The target was the 5'/3'-nucleotidase SurE from Gammaproteobacteria.

Target sequence: MRILLTNDDGYHAPGLKVLEAIAATISDDVWIVAPADEQSGAGHSLTLSRPIRVRNHGDKRYAVAGTPTDAVMMALAKIMKGTPPDLILSGVNRGANLA

Starting antibody Fv, numbered sequentially along each chain: VH: QVQLVQSGAEVKKPGSSVKVSCKASGGSISNYPISWVRQAPGQGLEWMGWIAALYDYANYAQKFQGRVIITADESSNTAYMELNSLKSEDTAVYYCAKDKSDIRYSSSAITLDGFDIWGQGTMVTVSS VL: DIVLTQTPLSLPVSLGDQASISCRSSQSILQKLANSNVHWYLQKPGQSPKLLIYKISNRFSGVPDRFSGSGSGTDFTLKISRVEAEDLGVYFCSQDLSLLPITFGAGTKLELK

Folding the sequences together gives this model.
Amino acid sequence: MRILLTNDDGYHAPGLKVLEAIAATISDDVWIVAPADEQSGAGHSLTLSRPIRVRNHGDKRYAVAGTPTDAVMMALAKIMKGTPPDLILSGVNRGANLA
Amino acid sequence: QVQLVQSGAEVKKPGSSVKVSCKASGGSISNYPISWVRQAPGQGLEWMGWIAALYDYANYAQKFQGRVIITADESSNTAYMELNSLKSEDTAVYYCAKDKSDIRYSSSAITLDGFDIWGQGTMVTVSS
Amino acid sequence: DIVLTQTPLSLPVSLGDQASISCRSSQSILQKLANSNVHWYLQKPGQSPKLLIYKISNRFSGVPDRFSGSGSGTDFTLKISRVEAEDLGVYFCSQDLSLLPITFGAGTKLELK
Repeated sequence: MRILLTNDDGYHAPGLKVLEAIAATISDDVWIVAPADEQSGAGHSLTLSRPIRVRNHGDKRYAVAGTPTDAVMMALAKIMKGTPPDLILSGVNRGANLA
Repeated sequence: QVQLVQSGAEVKKPGSSVKVSCKASGGSISNYPISWVRQAPGQGLEWMGWIAALYDYANYAQKFQGRVIITADESSNTAYMELNSLKSEDTAVYYCAKDKSDIRYSSSAITLDGFDIWGQGTMVTVSS
Repeated sequence: DIVLTQTPLSLPVSLGDQASISCRSSQSILQKLANSNVHWYLQKPGQSPKLLIYKISNRFSGVPDRFSGSGSGTDFTLKISRVEAEDLGVYFCSQDLSLLPITFGAGTKLELK
């Protein structure tokens, strides 16, 4: 089973490491594609026909310069083209600093 | 509020194709995933596939892969579903449906949050 | 693929009755790991389906508070505290654990005795 892991908080967010550990218990084919940085304001931006930069960290791990949606769509349309995921998991860690 | 209006009923012969349109108003189809769902007479709902028009990305249920083409035209704010090589078993009402989530704002939009707006349905009858 | 099993397939009621509809998924561990959820729709005769409950327990806008959703793991329930005539029709659960494929239960027909 091929699993795609992503999040809203960015490639380096601690919650993504937790999600990866959990996914590894059910699959050995795990891909990580997440936004390069936390995109707290980026969700209001339109993602149009502009180049989206992708950093390949190896071992099926990618950081995408853009919104969280840019990361997932780049994964589906380009990075994982021809080898689509069977499951997408999104680690959500919102508003923890105020709630 | 977004509304979805579909093209009218069609009667088709086996082996032909049908293309159903789904025109949005009150919002852009680029903002939301658009799915196509069909319902054979007296039967349940069957998901066929979806499109994220903002990214020109479509994906299909395995059963329909190779026979269905889902497209969108942003200038007319219209999504289309084309089903080829029609069989009598394809007789159904075909719905377009908008996902609740807004594609522009969250990666969770891709996991779909439920279909909050549905078109009125298009009856496609396949008979010889 | 995730299979959703709805029970019962037919639920005869009198107006004012409490009704309960079950939806069971074939894979619990994937549902616990995914952000995707179970949703509930009502299809009245001759109409398109309408969203009632999304993400297990959230009532969609305009849905009366007599409708409630609950569940976890593999077992999900839609309850109607007091059935009204406008509630009659076919109820579908759906599951969205991944983008593909989205699946529906076979439906539960809520009908008068």

All structures and binding effects described here came from computation rather than measurement.

## Design 1

Heavy-chain Y57E+R104E+I110L underperformed the starting design by a wide margin in silico. Y57 in CDR-H2 had rested against target M73, L76 and A77. In CDR-H3, I110 had touched target T69 and M73, while R104 only grazed target G43. The variant could not be placed reliably. Glutamate probably suited the nonpolar patch poorly, but no single replacement could be blamed.

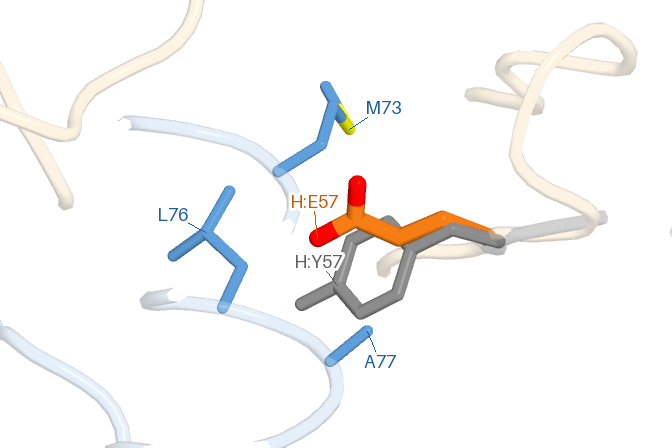
Heavy-chain Y57E laid onto the earlier pose near target M73, L76 and A77, with the old side chain gray, the new one orange and target residues blue. Only one of the repeated predictions is pictured each time, with dashes for its possible hydrogen bonds; some don't hold up in repeat predictions, and the text doesn't count them.

## Design 2

Heavy-chain Y55F greatly underperformed the running best in silico. This CDR-H2 tyrosine had lain against T69 and M73 of a target helix and hydrogen-bonded to target D70. Phenylalanine kept the ring but lacked the hydroxyl, and no dependable binding arrangement emerged, suggesting that the hydrogen bond helped anchor the antibody.

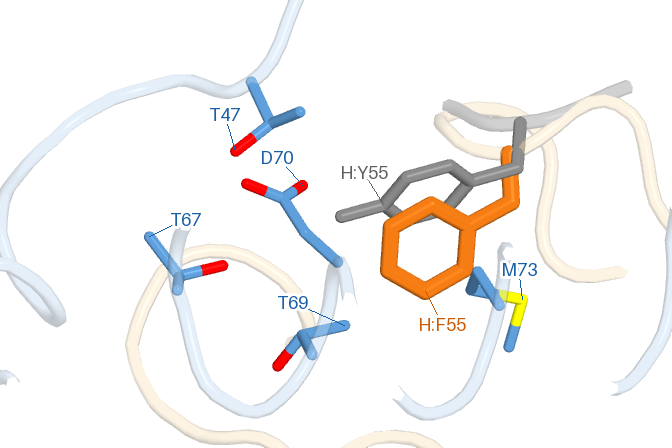
Heavy-chain Y55F laid onto the earlier pose near target T69, D70 and M73.

## Design 3

Combining heavy-chain Y55F+S106R with light-chain S98D also gave a design that badly underperformed in silico. Heavy-chain S106 had only brushed target T69, and light-chain S98 target I88. The binding geometry was again uncertain, so the added charges had not compensated for Y55F.

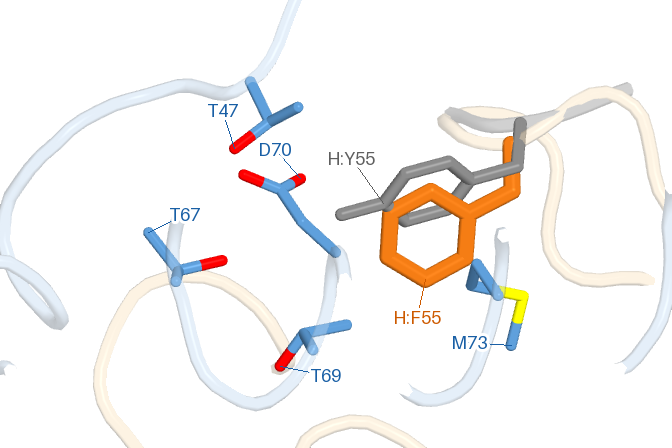
Heavy-chain Y55F superimposed on the earlier pose beside target T69, D70 and M73.

## Design 4

With heavy-chain S107D, the antibody underperformed severely in silico. The CDR-H3 serine had hydrogen-bonded to D8 in a target loop. No reliable complex was predicted, plausibly because aspartate replaced a hydrogen-bond donor with a negative charge facing another.

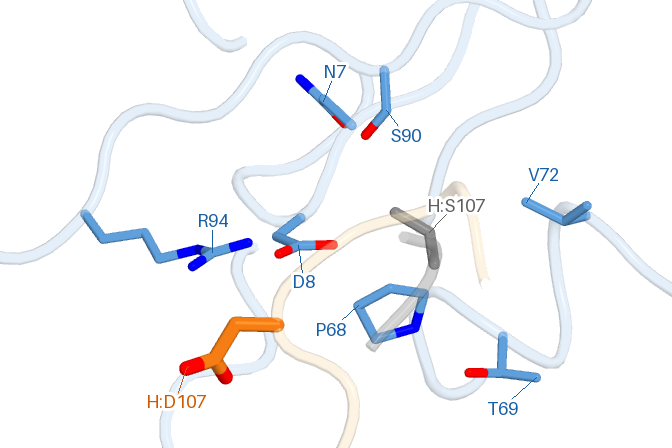
Heavy-chain S107D laid onto the earlier pose near target N7, D8 and T69.

## Design 5

Heavy-chain Y57F underperformed in silico. Y57 had contacted target M73, L76 and A77, a nonpolar surface that should also suit phenylalanine, yet the variant's placement was uncertain. The contacts did not explain the loss.

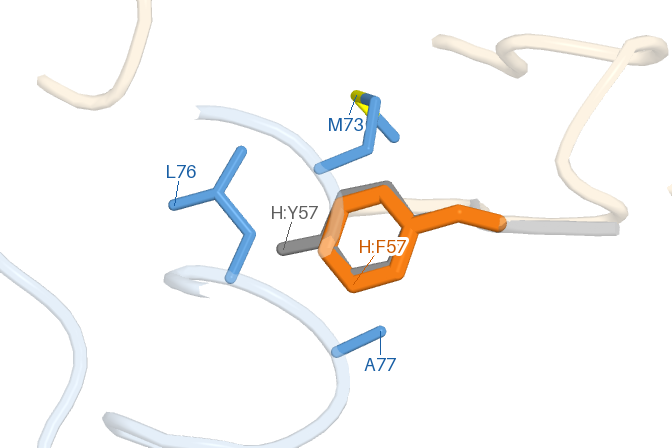
Heavy-chain Y57F with target M73, L76 and A77.

## Design 6

The heavy-chain combination Y55V+Y57F+Y105R underperformed heavily in silico. It changed both CDR-H2 tyrosines on the target helix, along with a CDR-H3 tyrosine that had leaned on target G43. No trustworthy arrangement resulted. Valine could not supply Y55's hydrogen bond to target D70, although the other replacements may also have contributed.

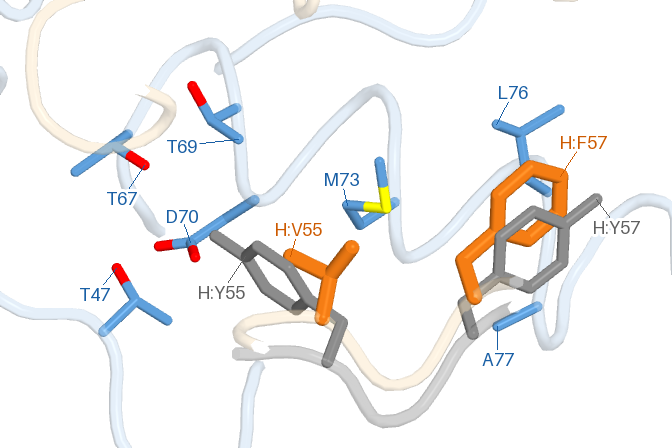
Heavy-chain Y55V+Y57F laid onto the earlier pose near target D70, M73, L76 and A77.

## Design 7

Heavy-chain P33Y outperformed the starting design in silico and became the running best. The CDR-H1 proline had made no consistent contact, whereas tyrosine reached target M73, whose flexible, sulfur-containing side chain pairs well with aromatic rings.

The antibody also shifted. Heavy-chain Y55 now pressed against target D70, heavy-chain I110 met target S90, and light-chain S98 hydrogen-bonded to the backbone of target I88. Heavy-chain Y57 left target M73, and light-chain I29 left target I26. The gain may have reflected both the new ring and this repositioning.

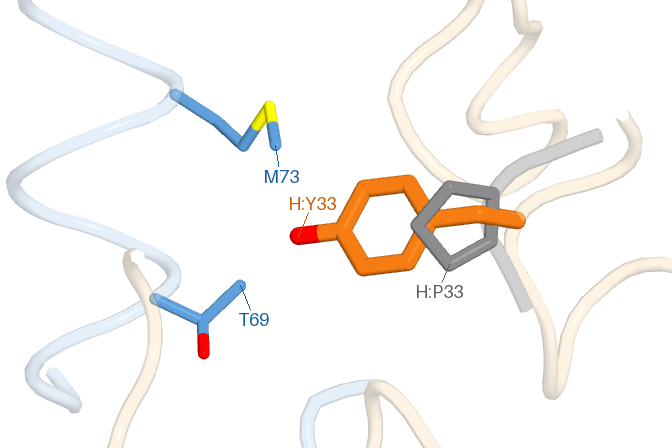
Heavy-chain P33Y with target T69 and M73.

## Design 8

Heavy-chain I103L+F115M together with light-chain S98N outperformed the running best in silico, and all three were carried forward. Their own contacts changed little. Heavy-chain residue 103 still grazed target T69, and 115 still had no stable contact. In CDR-L3, asparagine preserved serine's packing and hydrogen bond to the backbone of I88 on a target strand.

Elsewhere, heavy-chain A109 gained a backbone hydrogen bond to target D8 and settled against target V72. CDR-H3 may have become better seated, but no replacement could be credited individually.

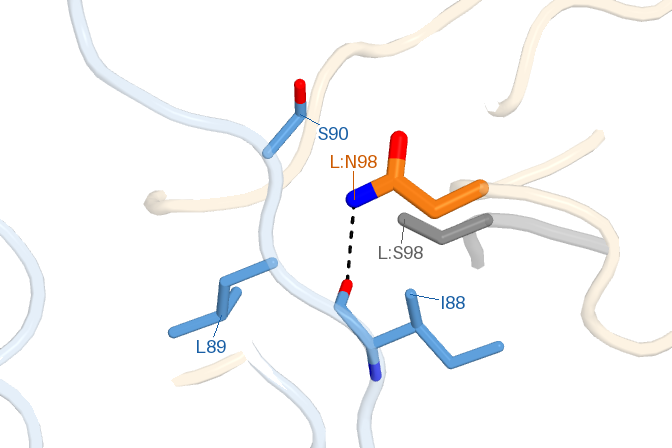
Light-chain S98N beside target I88, L89 and S90.

## Design 9

Heavy-chain L103Y+I110V plus light-chain L99T underperformed in silico. Heavy-chain Y103 made fuller contact with target T69, V110 touched target V72 as well as S90, and light-chain L30 gained target L87. However, light-chain L99 had covered target V72, while threonine merely skimmed target I88. Losing that hydrophobic leucine may have outweighed the gains, though it was not tested alone.

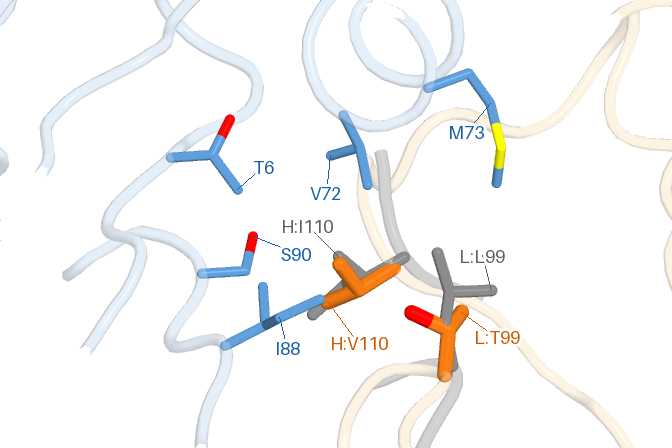
Heavy-chain I110V and light-chain L99T near target V72, I88 and S90.

## Design 10

In silico, heavy-chain L54V+Y55D+Y57V underperformed by a large margin. L54 had lightly touched target T47 and L48, Y55 had engaged target L48, T69, D70 and M73, and Y57 had covered target L76 and A77. The variant had no well-defined placement. Losing both rings and putting an aspartate near target D70 were plausible causes.

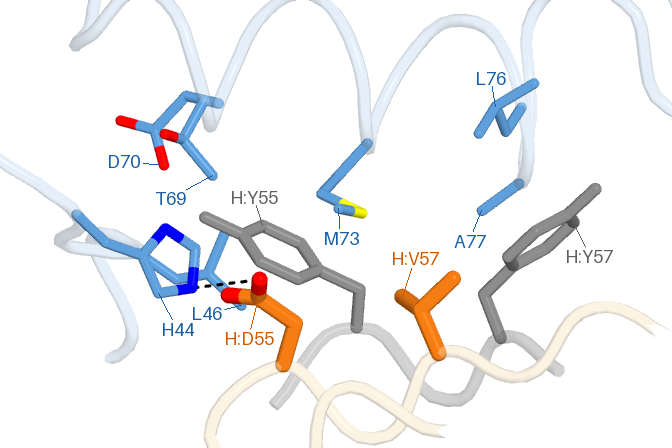
Heavy-chain Y55D+Y57V near target T69, D70, M73 and L76.

## Design 11

Light-chain P101S outperformed the running best in silico and took its place. Neither residue made lasting contact with the target, although heavy-chain L54 gained a backbone hydrogen bond to target S49. Removing proline's constraint may have let CDR-L3 adjust, but the contacts offered no direct explanation.

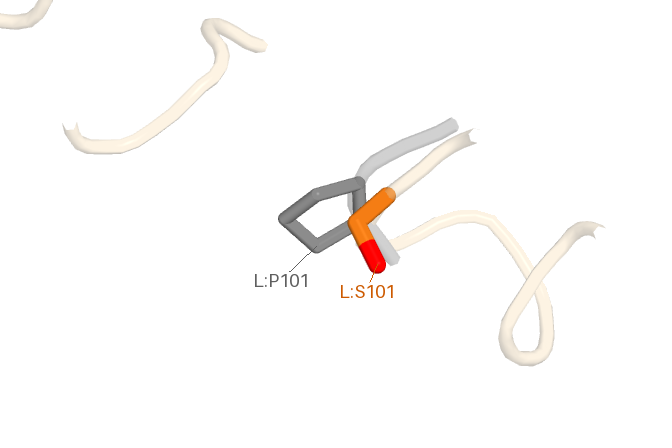
Light-chain P101S, with no target residue close enough to draw.

## Design 12

Heavy-chain I110T matched the running best in silico and was not kept. Threonine, branched like isoleucine but more polar, maintained the contact with target S90. Light-chain L30 traded target I26 for L87, heavy-chain Y55 lost target L48, and heavy-chain L54 lost its bond to target S49. Position 110 apparently did not require a strongly hydrophobic side chain.

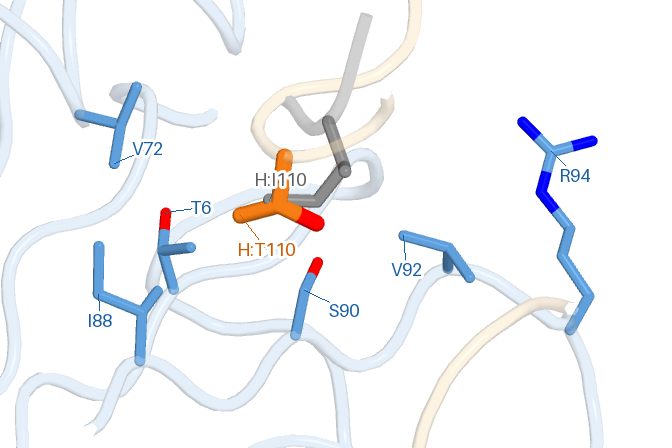
Heavy-chain I110T near target V72, I88 and S90.

## Design 13

The light-chain replacement L100D underperformed in silico. This CDR-L3 leucine had lain against L87 and I88 on the target strand, whereas aspartate held no consistent contact. A short, charged side chain was probably a poor partner for these hydrophobic residues.

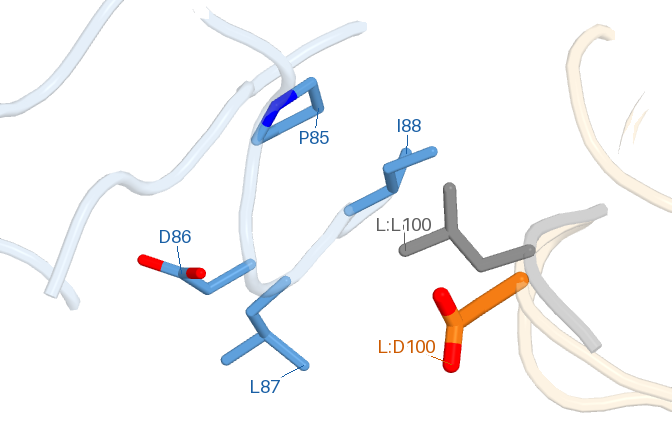
Light-chain L100D near target D86, L87 and I88.

## Design 14

Carrying heavy-chain I110W, the design underperformed in silico. Tryptophan reached beyond target S90 to N7, D8, P68 and V72, but the antibody moved. Heavy-chain A109 lost its backbone hydrogen bond to target D8 and its contact with target V72, and heavy-chain L54 lost its bond to target S49. The bulky ring seemed to gain contacts at its neighbor's expense.

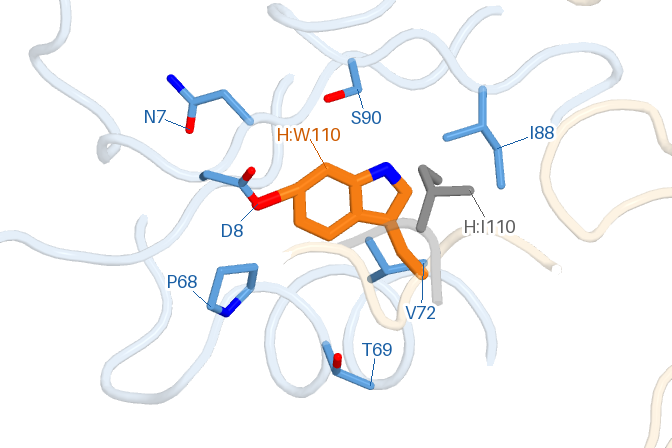
Heavy-chain I110W among target N7, D8, P68, V72 and S90.

## Design 15

Heavy-chain Y57L performed on a par with the running best in silico and was not adopted. Leucine still covered target L76 and A77, suggesting that nonpolar bulk sufficed here. Heavy-chain L54, heavy-chain Y55 and light-chain L30 lost their contacts with target S49, L48 and M1, respectively, at no evident net cost.

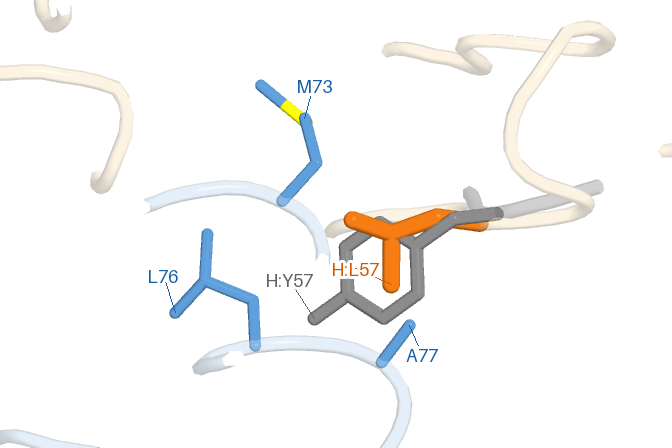
Heavy-chain Y57L with target M73, L76 and A77.

## Design 16

Heavy-chain Y57F left performance essentially unchanged in silico, so tyrosine stayed. Phenylalanine retained target L76 and A77, light-chain L33 gained target I22, and heavy-chain L54 again lost its bond to target S49. The same replacement had underperformed in design 5, so its effect evidently depended on the rest of the antibody.

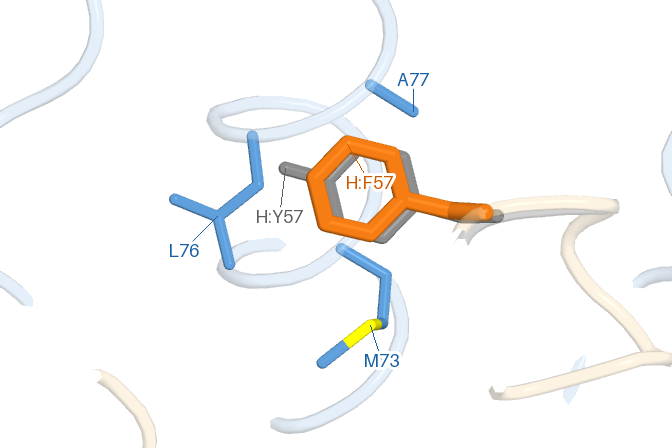
Heavy-chain Y57F beside target M73, L76 and A77.

## What the predictions favored

Design 11 was the best overall, combining heavy-chain P33Y+I103L+F115M with light-chain S98N+P101S. It far outperformed the starting design in silico, and its interface was predicted with confidence.

Final sequence: VH: QVQLVQSGAEVKKPGSSVKVSCKASGGSISNYYISWVRQAPGQGLEWMGWIAALYDYANYAQKFQGRVIITADESSNTAYMELNSLKSEDTAVYYCAKDKSDLRYSSSAITLDGMDIWGQGTMVTVSS VL: DIVLTQTPLSLPVSLGDQASISCRSSQSILQKLANSNVHWYLQKPGQSPKLLIYKISNRFSGVPDRFSGSGSGTDFTLKISRVEAEDLGVYFCSQDLNLLSITFGAGTKLELK

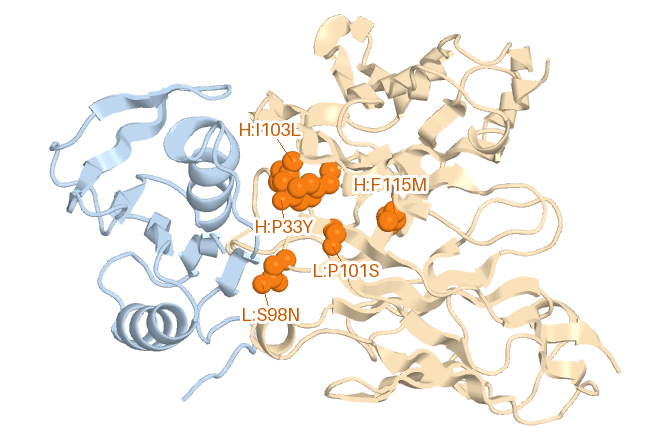
The final complex, with the target pale blue, the antibody pale orange and side chains that differ from the start as orange spheres.

On the target helix, the predictions favored aromatic rings around M73, supplied by heavy-chain Y33, W50 and Y55, with Y55 also hydrogen-bonding to target D70. Target L76 and A77 accepted tyrosine, phenylalanine or leucine at heavy-chain 57 in the improved antibody.

Along the target strand, they favored a hydrophobic light-chain 100 against L87 and I88, a small polar light-chain 98 bonding to the I88 backbone, and a modestly sized heavy-chain 110 against S90. Light-chain L99 and heavy-chain A109 covered target V72, while light-chain L30 and L33 added nonpolar contacts with target M1, I26 and L89.

The predictions disfavored removing the hydroxyl of heavy-chain Y55, placing aspartate near target D8 or against the hydrophobic strand, and crowding heavy-chain 110 with a large ring.